Scientist: The target is soluble inorganic pyrophosphatase from maize: MSEEDKTAASAEQPKRAPKLNERILSSLSRRSVAAHPWHDLEIGPDAPAVFNVVVEITKGSKVKYELDKKTGLIKVDRVLYSSVVYPHNYGFVPRTLCEDNDPMDVLVLMQEPVVPGSFLRARAIGLMPMIDQGEKDDKIIAVCADDPEYRHYNDISELSPHRLQEIKRFFEDYKKNENKEVAVDAFLPATTAREAIQYSMDLYAQYILQSLRQ

The starting minibinder is: SLEEIRRLAAEEGASRMLRFVVDEYLYAREHRGRRLAEGFLRRLARAFERERSQKSTPELERNYAEFIRFLELTDLDVRELLEEARRAARRARR

Folding the sequences together gives this model.
Amino acid sequence: MSEEDKTAASAEQPKRAPKLNERILSSLSRRSVAAHPWHDLEIGPDAPAVFNVVVEITKGSKVKYELDKKTGLIKVDRVLYSSVVYPHNYGFVPRTLCEDNDPMDVLVLMQEPVVPGSFLRARAIGLMPMIDQGEKDDKIIAVCADDPEYRHYNDISELSPHRLQEIKRFFEDYKKNENKEVAVDAFLPATTAREAIQYSMDLYAQYILQSLRQ
Amino acid sequence: SLEEIRRLAAEEGASRMLRFVVDEYLYAREHRGRRLAEGFLRRLARAFERERSQKSTPELERNYAEFIRFLELTDLDVRELLEEARRAARRARR
């Protein structure tokens, strides 16, 4: 009944598996087995105006995926009880930290859904202030910088009010059947969004420096 | 020079902070570009100045001294970089 005996008993394998790169294995000796997208992906040279986003939740999803901070994998947190779906691709900005000890969250407006774990270049166009169960949980509103239909937007004021209301309603409602309260405030301009991203970059840098002093 | 930077991080007694910062800078410099590598150092300078303006400890000051020694081996204008970081730290407190 030993698990160890099962692994020793079977030697049947395909002729050979692809070999791992010895240099890559050596360079990861001080890191997780897999790249950690929060810590290992650079934010980009033009942050906070243009920055990388790691997508956690694809546009149209009822599944709430989230970053697993231990492993760096994107894991299923839950399937939403709500009848609504995520209206746009949603994820986080690498190498940022917010007051709630999570990376900065971003809703990315673009034409198509992308798979969880993908990363893309985004440009901030606004900030959506939000209180989630009494805690500040602001979201960056951005466009995909490489999407020709969206890359021309520079500020949230350029979006139709109807689109903004749909985003607002989703966040106010998506936890309602879970008996959790979310309040969304008025959208703020791109300049405020860039300042929030910069602040989250500064908090991340401080966190790293403090952690390394032990 | 890059050789001097590598030697600084390899010295016995180099802190974990210095080794990390040098590793990240050299990797970014080699694989991502000078602008990204220098931007990383500017963000660290801001973080140091922010923390120092709020509360300074002997450990923080030792790390800061090491960071300054490293910066002096780069092509960056250390004085200008630190002045900018101090200005940014003051604005964040307002």

All structures and binding effects here are computed predictions, not measurements.

How does swapping binder Arg43 to Ile compare with the start?

Colleague: It is predicted to plainly outperform the start and becomes the running best. Both side chains rest against target Met201 from helix 3, but nonpolar isoleucine may suit methionine better. Binder Arg46 also gains packing against target Asp202.

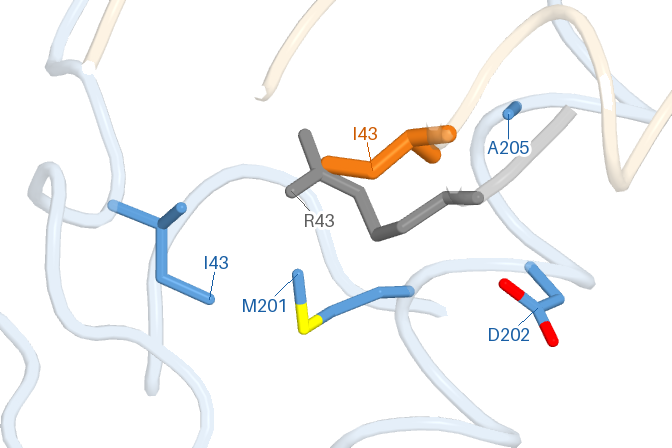
Arg43 to Ile near target Ile43, Met201, Asp202 and Ala205, with the old side chain gray, the new orange and target residues blue. Dashes in these pictures mark polar contacts in a single prediction; some don't hold up in repeat predictions, and the text doesn't count them.

Scientist: Are Met17 to Phe and Gln54 to Ser worth making together?

Colleague: Probably not; predicted binding falls sharply. On helix 2, phenylalanine keeps methionine's contact with target Leu209 and adds Leu212. On helix 3, serine loses glutamine's hydrogen bond to target Gln206. Either the bulky ring or the missing bond could be responsible.

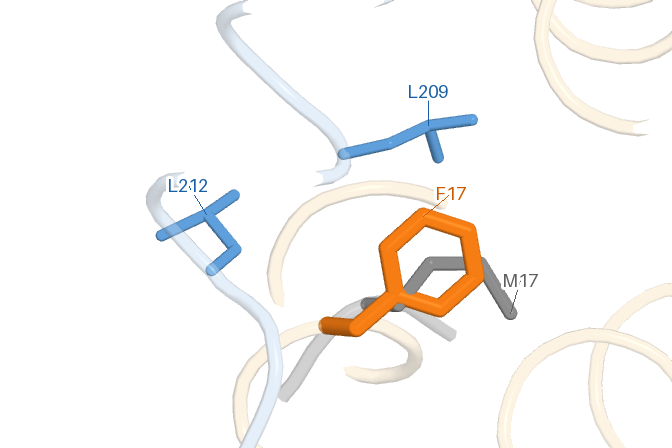
Met17 to Phe beside target Leu209 and Leu212.

Scientist: Would Leu44 to Ile mature affinity?

Colleague: No, predicted affinity stays about flat, so leucine remains. Both isomers touch target Leu209 from helix 3, apparently offering a similar nonpolar surface.

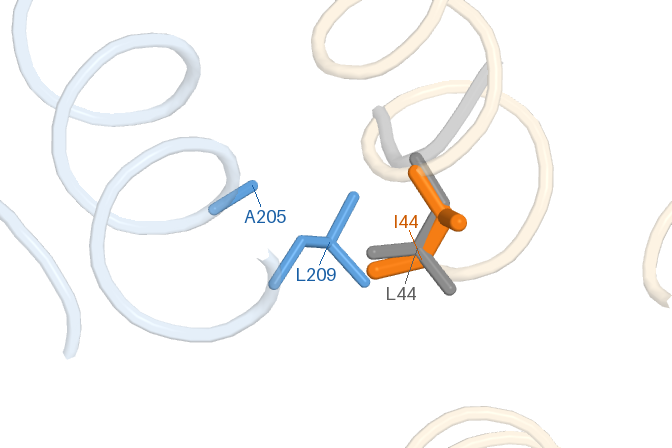
Leu44 to Ile near target Ala205 and Leu209.

Scientist: Evaluate Glu51 to Thr against the running best.

Colleague: It probably underperforms by a wide margin. Glutamate on helix 3 forms a salt bridge with target Arg213 and a hydrogen bond with Gln210. Short, neutral threonine bonds to target Gln206 instead, likely poor compensation for the charge pair.

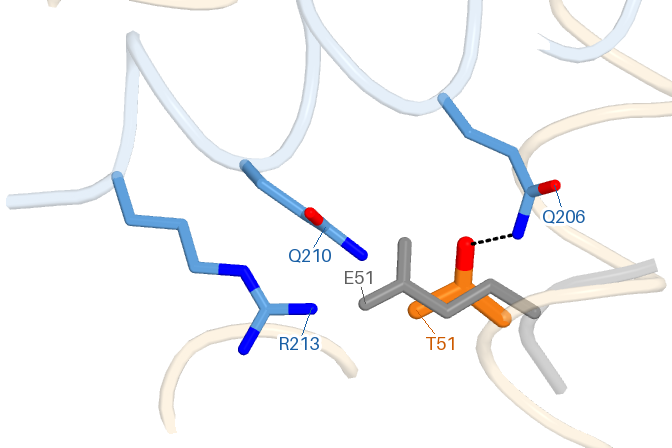
Glu51 to Thr with target Gln206, Gln210 and Arg213.

Scientist: I'm thinking about Phe20 to Leu with Arg35 to Lys. Worth it?

Colleague: Probably not; a large loss of binding is expected. Lysine preserves arginine's contacts with target Pro45 and Asp46. Leucine on helix 2 keeps target Leu212 but loses Ile208, which the ring reaches. That points toward reduced nonpolar coverage, though the swaps aren't separated.

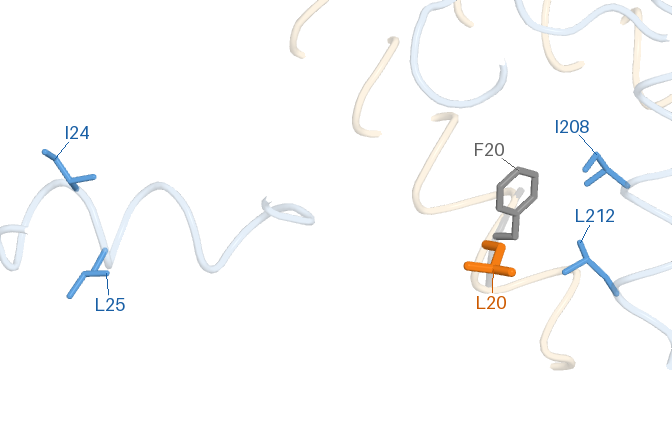
Phe20 to Leu among target Ile24, Leu25, Ile208 and Leu212.

Scientist: Would Phe20 to Tyr with Asn63 to Val count as affinity-maturing?

Colleague: No, modelled affinity hardly moves, and neither is kept. Tyrosine retains target Ile208 and Leu212, adding contact with Ile24 and a hydrogen bond to Arg23. Valine on helix 4 touches target Arg213, as asparagine does. Another aromatic ring seems acceptable, but the added contacts bring the pair no net gain.

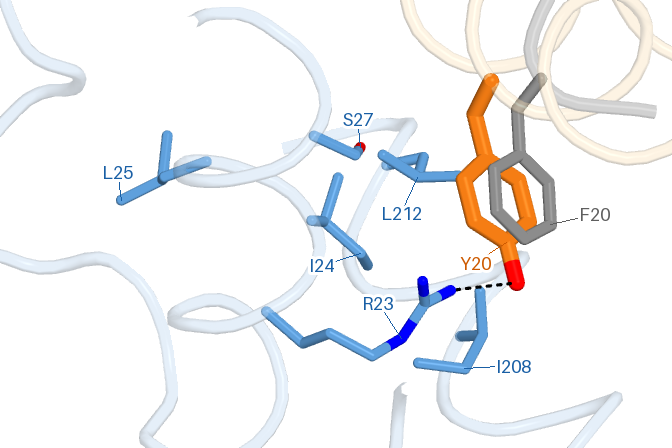
Phe20 to Tyr among target Arg23, Ile24, Ile208 and Leu212.

Scientist: How does a design with Arg16 to Pro and Arg35 to Glu compare?

Colleague: It probably matches the running best, which stays. Proline on helix 2 only grazes target Leu212 and loses arginine's hydrogen bond to the Gln214 backbone. Glutamate gives up the packing against target Pro45 and the salt bridge to Asp46. Both arginines may be dispensable, although a new bridge from binder Arg91 to target Glu195 could be compensating.

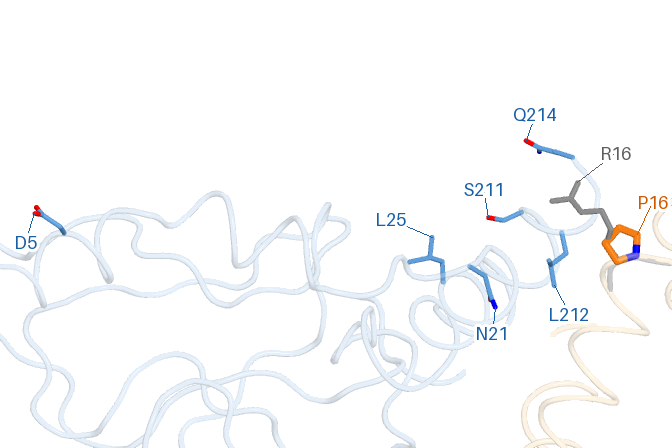
Arg16 to Pro near target Ser211, Leu212 and Gln214.

Scientist: Is Arg16 to His with Ala47 to Asp worthwhile?

Colleague: Probably not; computed binding drops steeply. No reliable bound arrangement emerges, so the new contacts are unknown. Binder Ala47 on helix 3 lies against target Ala205 and Gln206, near Asp202, where a larger, negative side chain might be unwelcome. The histidine could contribute too.

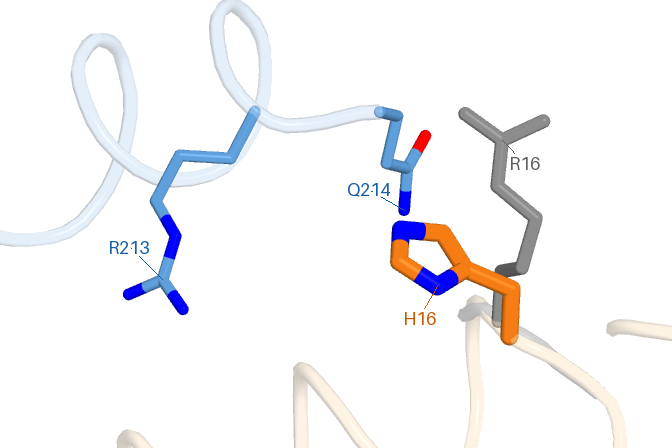
Arg16 to His near target Arg213 and Gln214, with the old binder laid onto the new pose.

Scientist: Would Glu24 to Tyr alone mature affinity?

Colleague: No, it is predicted to erode affinity severely. Glutamate on helix 2 pairs with target Arg95, and with tyrosine the binder cannot be placed confidently. Losing that salt bridge is a plausible cause.

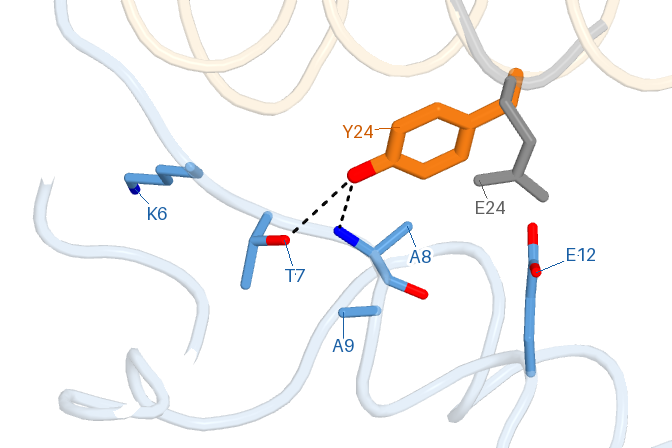
Glu24 to Tyr near target Lys6, Thr7 and Glu12, with the old binder overlaid on the new pose.

Scientist: Evaluate Glu24 to Ser, Arg35 to Ile and Ala47 to Val together.

Colleague: This design probably falls far below the running best. Its placement is uncertain too. Serine removes the charge facing target Arg95, isoleucine cannot pair with target Asp46, and valine may crowd the target helix. The blame can't be divided.

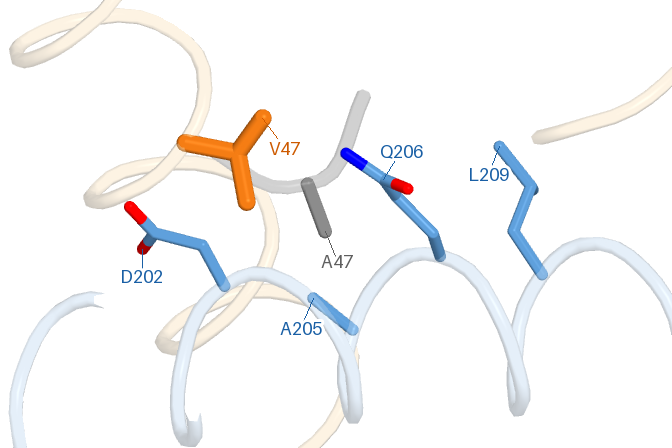
Ala47 to Val near target Asp202, Ala205, Gln206 and Leu209.

Scientist: What about Leu60 to Ile? Worth it?

Colleague: Probably, yes. A slight gain in binding is predicted, making this the running best. Either side chain meets target Arg213 from helix 4, but binder Asn63 now hydrogen-bonds to that arginine, and binder Glu51 trades target Gln210 for Leu209. The altered branching may help its neighbours settle.

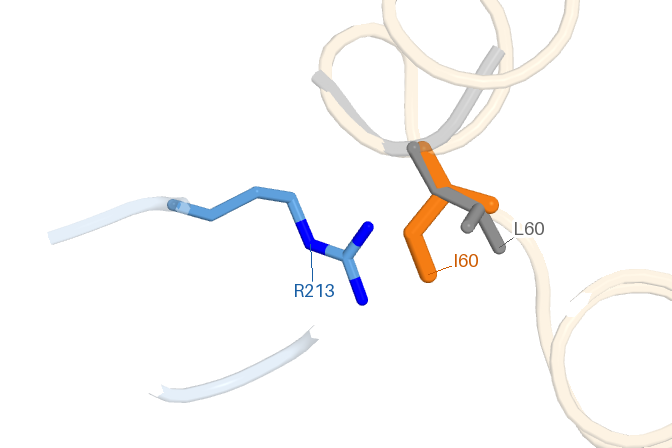
Leu60 to Ile beside target Arg213.

Scientist: Would Glu24 to His, Phe48 to Gln and Arg50 to Val mature affinity?

Colleague: No, expected affinity erodes greatly. Histidine loses the bridge to target Arg95. On helix 3, glutamine only brushes target Leu209, which phenylalanine packs against, and valine loses arginine's hydrogen bond to target Gln206. Any of these losses could matter.

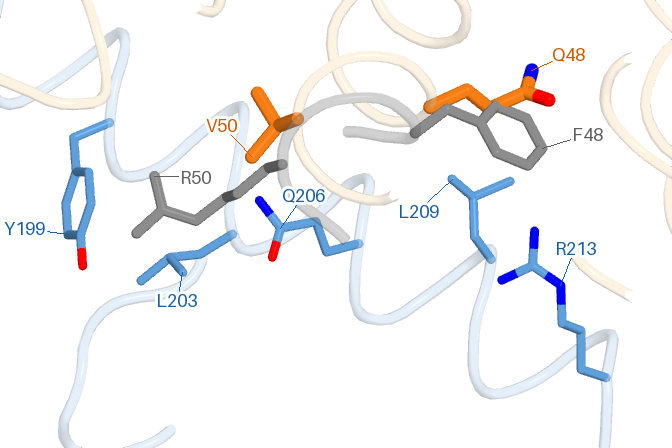
Arg50 to Val and Phe48 to Gln near target Tyr199, Gln206 and Leu209.

Scientist: How does Ala47 to Gly compare with the running best?

Colleague: It probably matches it, so this design isn't carried forward. Alanine's packing against target Ala205 and Gln206 gives way to glancing contacts along that helix. The methyl group apparently contributes little.

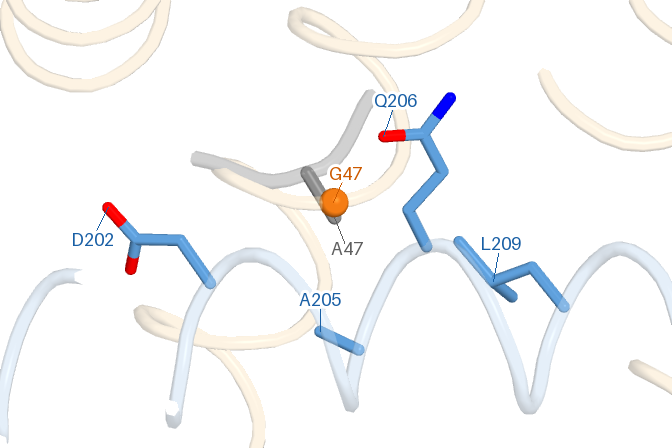
Ala47 to Gly facing target Asp202, Ala205, Gln206 and Leu209.

Scientist: Is Arg32 to Tyr worth a swap?

Colleague: Not for binding; little change is expected, and arginine stays. This helix 2 position trades a salt bridge with target Glu42 for packing against it, suggesting the charge is optional.

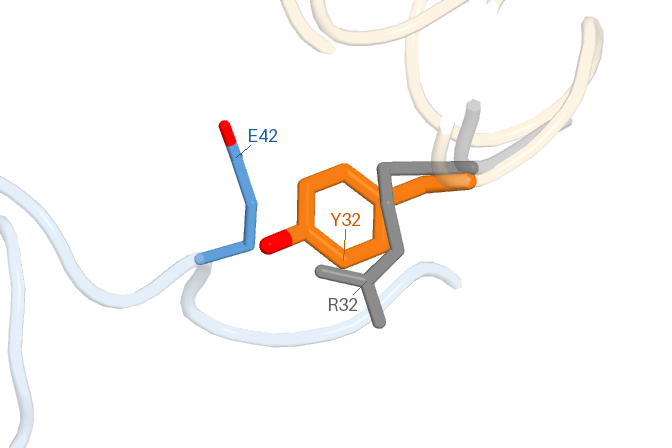
Arg32 to Tyr beside target Glu42.

Scientist: Would Leu36 to Ser with Ala47 to Gly be affinity-maturing?

Colleague: Yes, predicted affinity rises slightly, and both join the running best. Leucine on helix 3 lies against target loop residues Glu42, Gly44 and Pro45, whereas serine hydrogen-bonds to Glu42. Glycine again skims the target helix. Since glycine alone is neutral, serine probably makes the difference, its hydroxyl suiting the acidic partner.

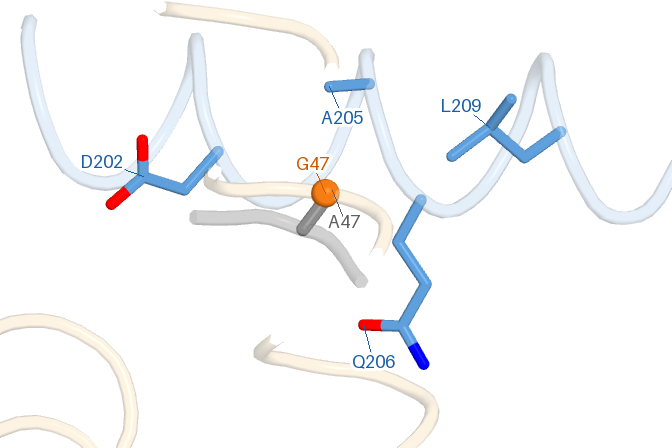
Ala47 to Gly alongside target Asp202, Ala205, Gln206 and Leu209.

Scientist: Evaluate Arg46 to Lys, Phe48 to Trp and Asn63 to Glu.

Colleague: Together they probably underperform the running best badly. Lysine on helix 3 loses arginine's salt bridge to target Asp202. Tryptophan still meets target Leu209, and glutamate replaces a hydrogen bond to target Arg213 with a salt bridge. The binder also shifts, and its Glu24 leaves target Arg95 for Arg30. The larger ring or the lost Asp202 pairing might drive this, but no swap is isolated.

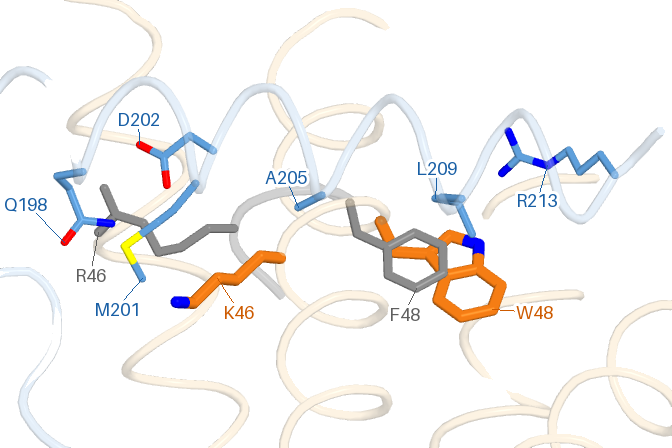
Arg46 to Lys and Phe48 to Trp near target Gln198, Asp202 and Leu209.

Scientist: Are His31 to Tyr, Gly39 to Leu and Asn63 to Asp worth making?

Colleague: Probably, yes. A small binding gain is predicted, and all three are kept. Binder position 31 on helix 2 makes no lasting target contact either way. Leucine on helix 3 reaches target Pro45, which glycine doesn't, and aspartate turns asparagine's hydrogen bond with target Arg213 into a salt bridge. Both new interactions could help, though their shares are unknown.

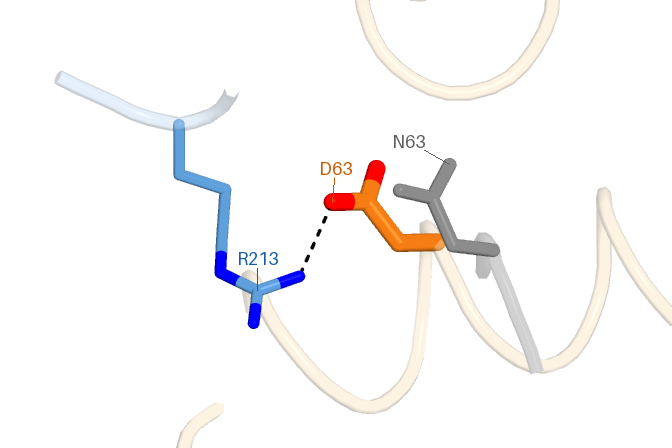
Asn63 to Asp beside target Arg213.

Scientist: Which design is best overall?

Colleague: That last one, predicted to bind far better than the start. It carries His31 to Tyr, Leu36 to Ser, Gly39 to Leu, Arg43 to Ile, Ala47 to Gly, Leu60 to Ile and Asn63 to Asp: SLEEIRRLAAEEGASRMLRFVVDEYLYAREYRGRRSAELFLRILARGFERERSQKSTPEIERDYAEFIRFLELTDLDVRELLEEARRAARRARR

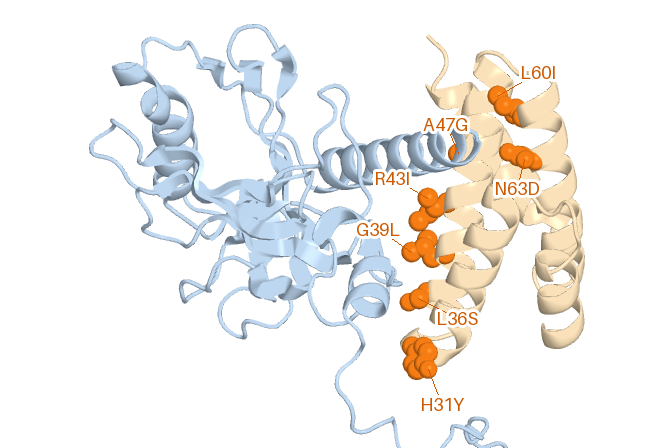
The final complex, with the target pale blue, the binder pale orange and side chains that differ from the start as orange spheres.

Scientist: What does this target want from a binder?

Colleague: The predictions favor nonpolar coverage of its C-terminal helix: an aromatic ring at binder position 20 against target Ile208 and Leu212, binder Ile43 against target Met201, and binder Phe48 plus leucine or isoleucine at 44 against target Leu209.

Around that, they favor complementary charges: binder Glu24 with target Arg95, binder Arg46 with target Asp202, and binder Glu51 with target Arg213, supported by binder Ile60 and perhaps Asp63. At the target's Glu42 and Pro45 loop, a small hydrogen-bond donor at binder position 36 and possibly leucine at 39 help modestly.

They argue against replacing binder Glu24 or Glu51. More tentatively, because these swaps come in combinations, they disfavor losing the ring at binder position 20, replacing Phe48, or going larger than alanine at 47.